# Designing a nanobody against a phage head-tail connector protein

The target is a phage gp6-like head-tail connector protein from Neisseriaceae, or possibly one domain of it.

Target sequence: MKFITVEELKLWARIDEDGEPDSFFEALIEAASAVVLDHIGKPEHIGWDLKKPATMPKQVKQAVCLAAAALYADRENGNPLTPAVRAILMPLRSLPYA

Starting nanobody, numbered sequentially along the chain: QVKLEESGGGLVQAGGSLRLSCAASERLSRPLLLAWFRQAPGAEREFVAVIVVASDRTYYADSVKGRFTISRDNAKVTVYLQMNNLKREDTAVYFCAVYVLIIRGGDSSVRTYWGQGTQVTVSS

Every structure and binding effect described here was computed, and none was observed in an experiment.

## The edge of the site, around target V35 and D38

The first mutant carried L32→E in the binder's CDR1. Predicted verdict: a large loss. L32 had rested against V35 on a target helix, and with glutamate the complex could not be modelled reliably. A charged group is a poor partner for valine, so the swap probably traded a hydrophobic contact for the cost of pulling a carboxylate out of water.

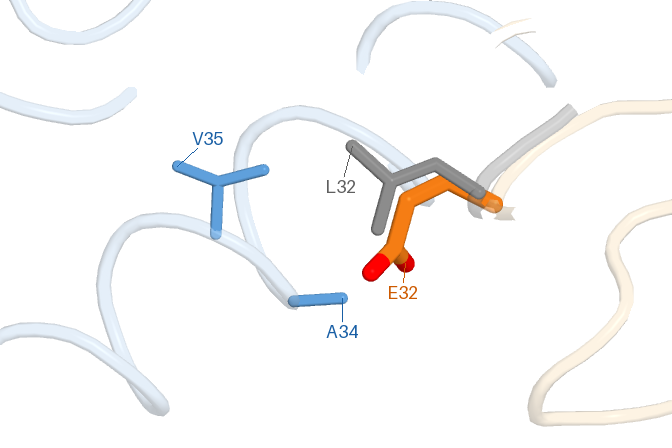
Binder L32→E beside target A34 and V35, with the old side chain in gray, the new one in orange and target residues in blue. Here and below, any dashes link polar atoms that lie close in one sampled model; some don't hold up in repeat predictions, and the text doesn't count them.

With L101→K in CDR3, the binder was predicted to hold the target far less firmly. L101 had only grazed target D38. A lysine might have paired with that aspartate, but no dependable binding arrangement emerged. So faint an original contact does not explain so large a loss.

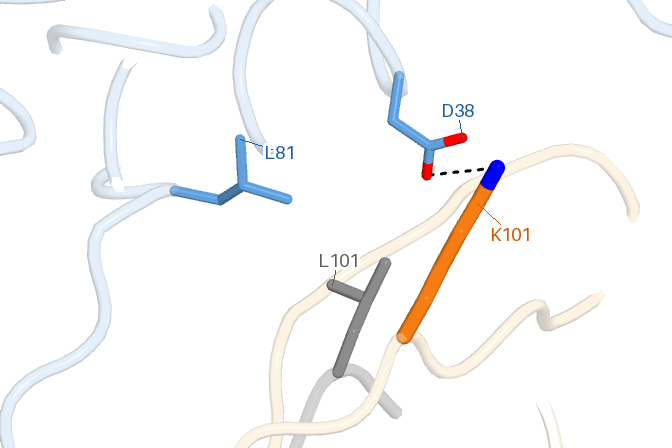
Binder L101→K with target D38 and L81.

## The helical face, around target A27 and E30

The variant combining V50→F in CDR2 with Y99→G in CDR3 was a much weaker predicted binder than the template, still the starting design. V50 had sat against target A27 and Y99 against target L71, while the mutant's placement was uncertain. Phenylalanine may have crowded a close fit, or glycine may have left a gap and loosened CDR3. The two effects could not be separated.

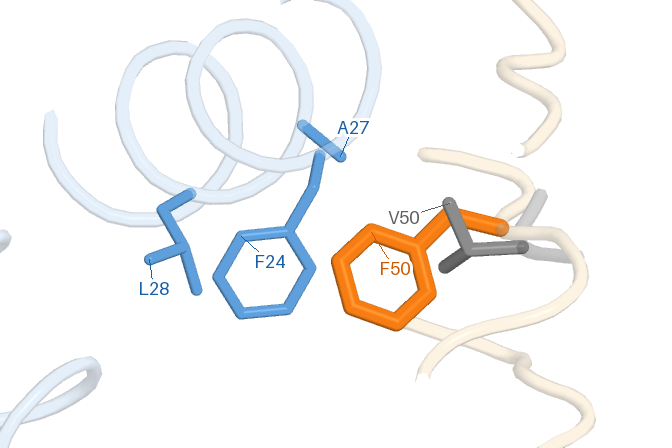
Binder V50→F with target F24, A27 and L28.

Next came Y59→W in CDR2. Predicted verdict: a large loss. Y59 had lain across target S23, E26 and A27 and hydrogen-bonded to E30. The mutant could not be positioned with confidence. Tryptophan is aromatic too, but its larger ring and differently placed hydrogen-bond donor probably could not reproduce that fit.

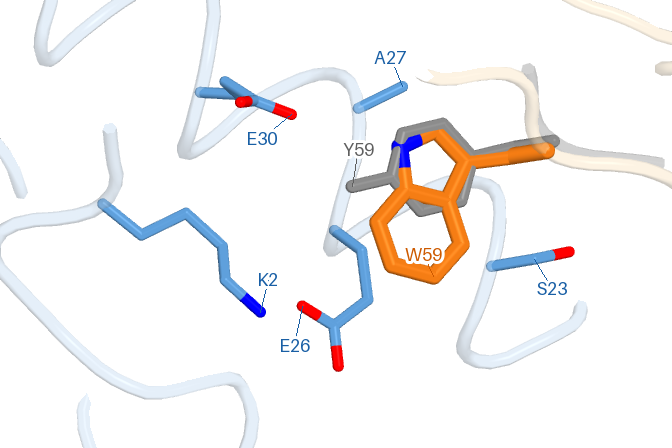
Binder Y59→W with target K2, S23, E26, A27 and E30.

With Y59→F, the binder again held the target far less firmly in the prediction, and its placement was unreliable. Phenylalanine keeps tyrosine's ring and removes only the hydroxyl. That suggested the hydrogen bond to target E30 was an important part of what Y59 supplied.

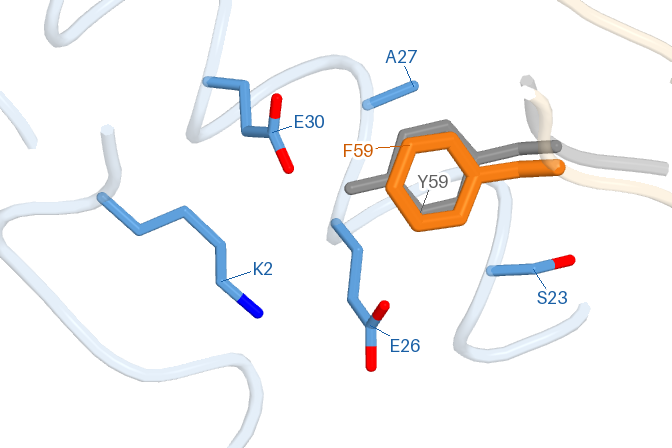
Binder Y59→F with target K2, S23, E26, A27 and E30.

## CDR3 near target L81 and R86

The S108→A variant was about equal to the template in predicted binding. S108 had hydrogen-bonded to target R86 through its backbone. Alanine instead touched target L81, and binder Y99 slipped off target L71. These changes may have offset one another, and the template kept its serine.

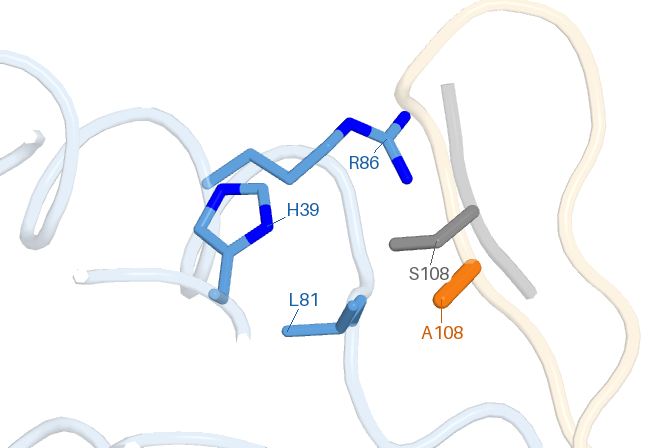
Binder S108→A with target H39, L81 and R86.

## CDR1 against target A31 and V35

Another mutant carried L33→Y. Predicted verdict: a large loss. L33 had packed against target A31, and the tyrosine version gave no trustworthy complex. A small alanine lets a partner approach the helix closely, which may have left too little room for a rigid ring with a polar tip.

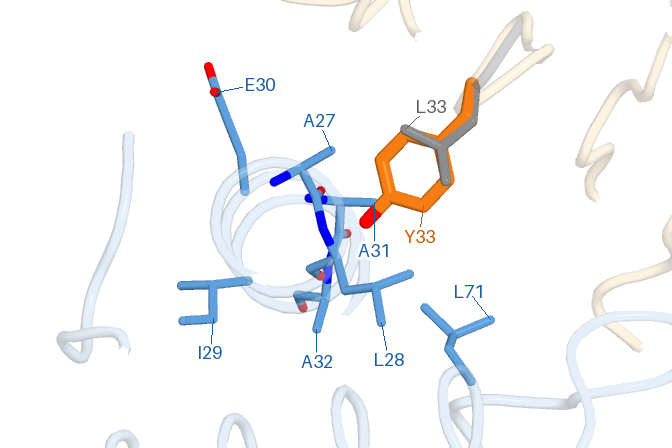
Binder L33→Y, with the variant overlaid on the earlier design's pose, near target A27, L28, I29, E30, A31, A32 and L71.

With L32→D, the binder was expected to hold the target far less firmly. As with glutamate, leucine's contact with target V35 gave way to an uncertain model. Two acids of different lengths had now fared alike, pointing to charge or lost hydrophobic surface as the likely cause. Nearby target D38 may also have repelled them.

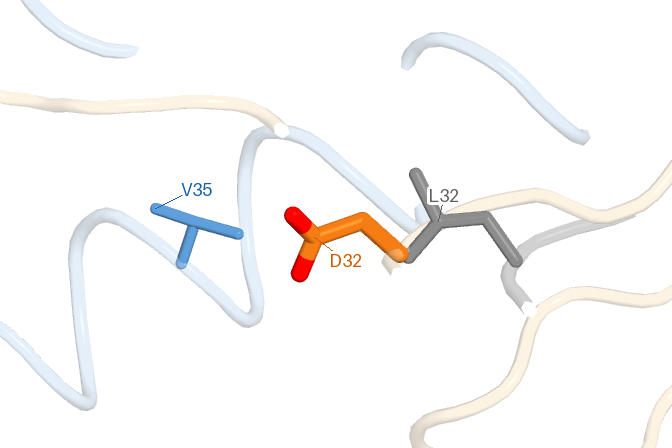
Binder L32→D with target V35.

The L33→I variant was a weaker predicted binder than the template, though the drop was smaller than with tyrosine. It too could not be placed reliably. Isoleucine matches leucine in size and hydrophobicity but branches closer to the backbone, so the contact with target A31 appeared to depend on shape.

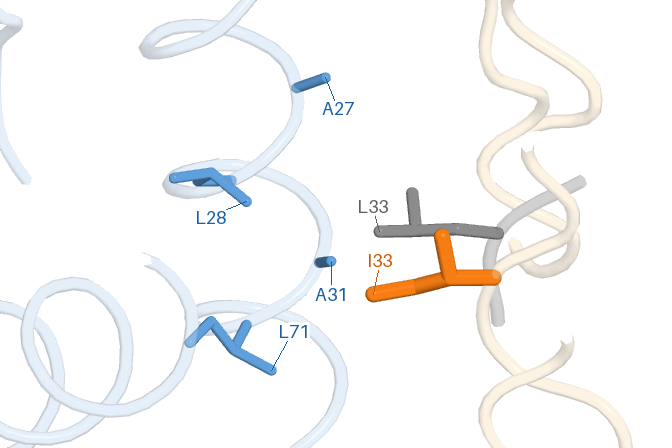
Binder L33→I with target A27, L28, A31 and L71.

## The target's D74–L81 loop and the helix at E30

The next swap was S109→Y in CDR3. Predicted verdict: a gain. Serine had only brushed target N79, L81 and R86, whereas tyrosine packed against N79. Binder V110 also picked up a contact with target L71 as Y99 lost its own. The broad ring probably covered loop surface that serine could not reach. This mutant became the template.

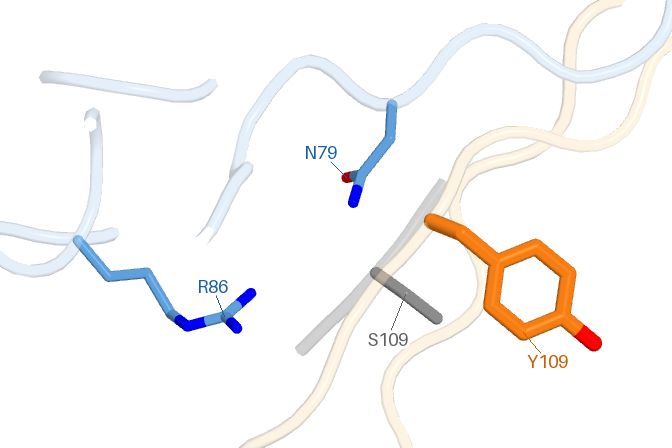
Binder S109→Y with target N79 and R86.

With R57→N in CDR2 and Y99→R in CDR3, the binder was predicted to hold the target far more firmly, and both swaps entered the template. R57 had formed a salt bridge with target E30, but it also sat near the positive charge of target K2. Neutral N57 stayed against E30 and hydrogen-bonded to it, plausibly relieving that repulsion.

Y99 had by then been making only marginal contact with target F24 and R75. R99 packed against target L71 and R75 and hydrogen-bonded to the backbone of L71 and D74, a natural role for a long side chain tipped with donors. Elsewhere, binder V52 gained target A31, L101 gained V35, and Y59 bonded to K2. Binder F37 left target F24, Y109 left N79, and D107 lost its salt bridge to R86. Neither swap was tested alone, so the credit belonged to the pair.

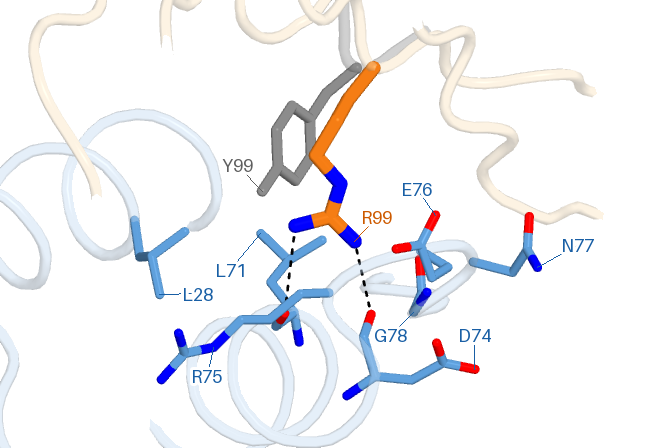
Binder Y99→R with target L28, L71, D74, R75, E76, N77 and G78.

The V110→A variant was a stronger predicted binder than the template and replaced it. Valine had packed against target G78 and P80, while alanine formed a backbone-to-backbone hydrogen bond with G78. The smaller side chain probably let the two loops draw together. Binder Y109 and R111 both engaged target N77, and framework F47 gained S23. In exchange, binder V52 left target A31, and S108 and T112 lost bonds to the backbone of L81 and E76, respectively.

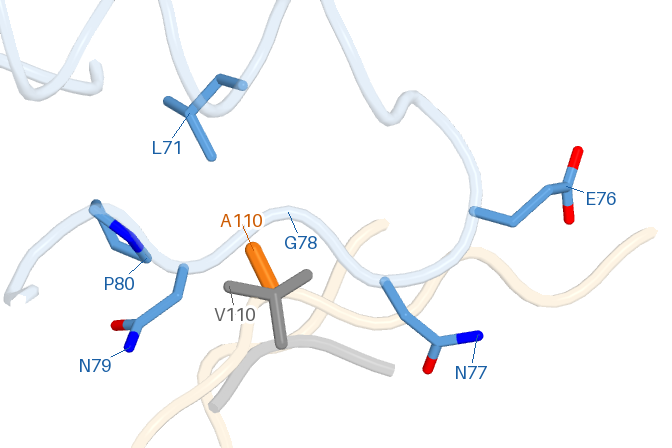
Binder V110→A with target L71, E76, N77, G78, N79 and P80.

## CDR2 beside target K2 and E30

The following mutant carried Y59→I. Predicted verdict: a large loss. Isoleucine still touched target S23, E26 and A27, but could not make tyrosine's hydrogen bonds to K2 and E30. Packing also fell away between binder F47 and target P21, V50 and A27, and N57 and E30. Together with the tryptophan and phenylalanine results, this suggested that the position needed a well-placed hydroxyl as well as hydrophobic cover.

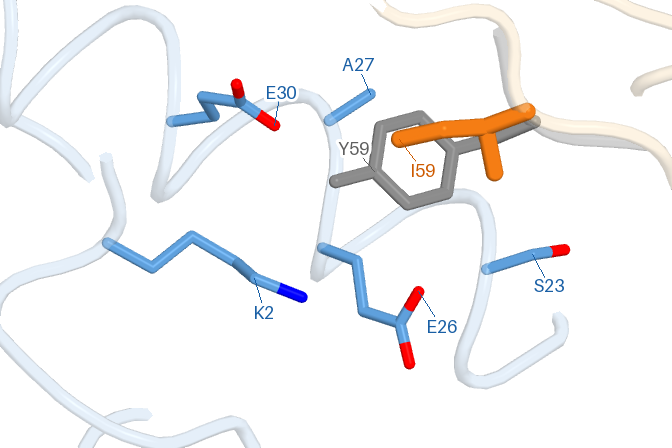
Binder Y59→I with target K2, S23, E26, A27 and E30.

## CDR3 along target N77 to L81

With S108→V, the binder held the target about as firmly in the prediction, so the template stayed. S108 now bonded to target N79 through both its backbone and its side chain. Valine kept the backbone bond and touched target L81, while binder L101 lost V35. The new packing may have compensated for what was given up.

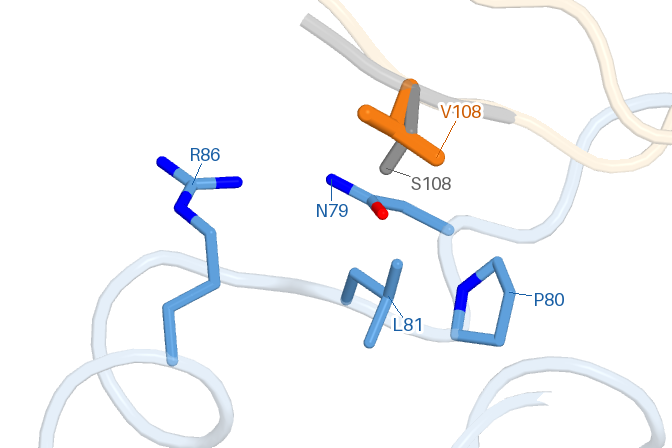
Binder S108→V with target N79, P80, L81 and R86.

The R99→H variant was essentially no different from the template in predicted binding and was not kept. Histidine gave up arginine's contacts with target L71, D74 and R75, settling against N77 and G78 and bonding to the G78 backbone. Binder L32, F37 and V52 gained contacts with target P80, R75 and A31, respectively, while L33 and V50 left A27 and F47 left S23. Apparently the loop offered more than one workable backbone partner, and arginine itself was not essential.

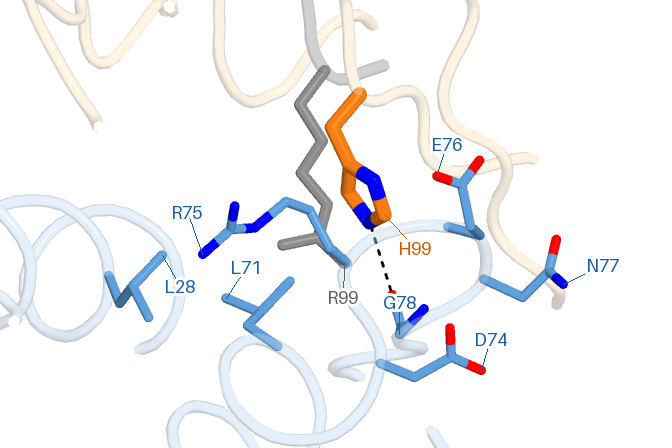
Binder R99→H with target L28, L71, D74, R75, E76, N77 and G78.

S108→A was then tried on the current template. Predicted verdict: neutral, and serine stayed. Like valine, alanine kept the backbone bond to target N79 and exchanged the side-chain bond for packing on L81. Binder F37 regained target F24, and G106 made a backbone bond to R86. Across these mutants, the serine hydroxyl appeared dispensable.

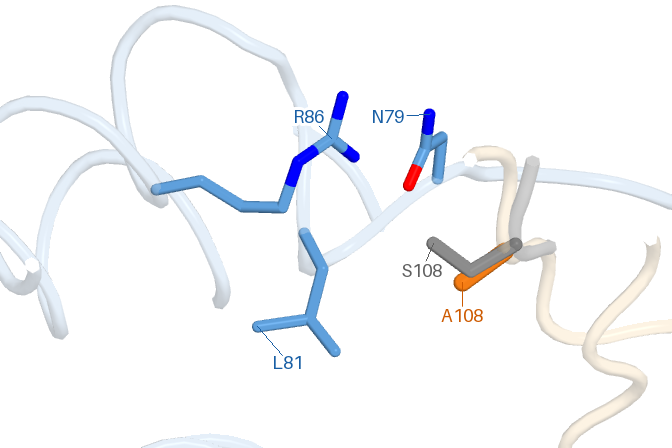
Binder S108→A with target N79, L81 and R86.

## CDR1 and CDR3 together

With L33→V and A110→L, the binder was predicted to hold the target far less firmly, and neither swap was kept. L33 had covered target A27 and A31, but the shorter valine scarcely reached A31. L110 packed against target P80 without alanine's backbone bond to G78. Binder T112 gained packing on target E76, but F47 left P21 and S23, and V50 left A27. Earlier results made both swaps plausible culprits, and this mutant could not divide the blame.

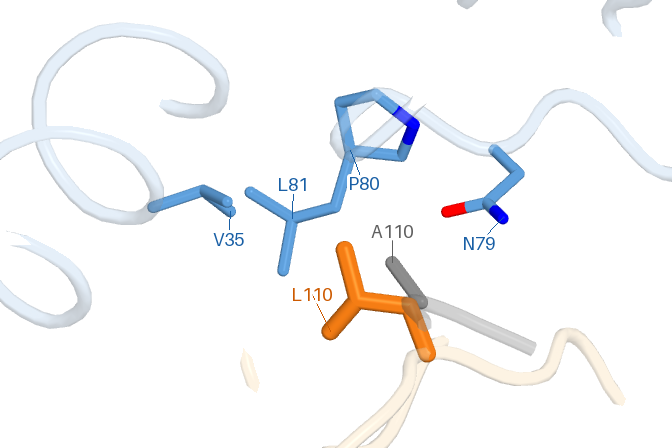
Binder A110→L, with the old binder overlaid on the new pose, near target V35, N79, P80 and L81.

## What this target wants from a binder

The best design carried R57→N, Y99→R, S109→Y and V110→A. Its interface was modelled with confidence, and its predicted binding was far better than the starting nanobody's.

Final sequence: QVKLEESGGGLVQAGGSLRLSCAASERLSRPLLLAWFRQAPGAEREFVAVIVVASDNTYYADSVKGRFTISRDNAKVTVYLQMNNLKREDTAVYFCAVRVLIIRGGDSYARTYWGQGTQVTVSS

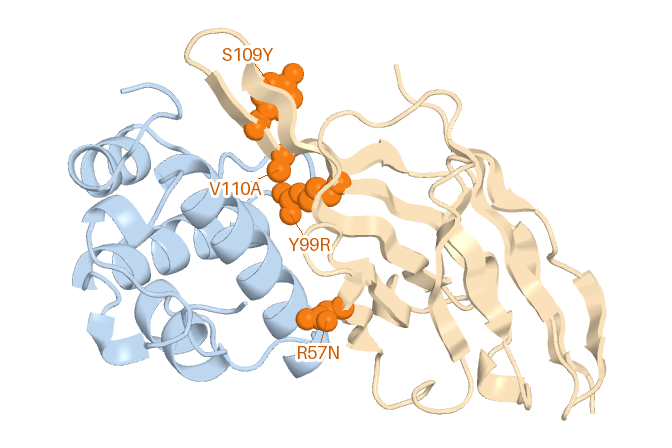
The whole final complex, with the target in pale blue, the binder in pale orange and side chains that differ from the start as orange spheres.

On the helical face, the predictions favored closely fitted hydrophobic side chains: binder L32 on target V35, L33 on A27 and A31, and L101 on V35 and P80. Binder F47, V50 and V52 extended that cover, though none was tested alone. Tyrosine at binder 59 was strongly preferred, probably because it both packed on the helix and bonded to target K2 and E30. Beside it, neutral N57 suited those opposite charges, although its benefit was seen only together with R99.

Along the target's D74–L81 loop, the predictions favored backbone hydrogen bonds and a close approach. That meant arginine or histidine at binder 99, tyrosine at 109 and a small alanine at 110. Position 108 accepted serine, alanine or valine.

The predictions argued against acids at binder 32, lysine at 101, and the tested replacements for L33 and Y59, even conservative ones. Larger side chains at 110 also looked unfavorable, while the case against F50, G99, V33 and L110 rested on paired swaps.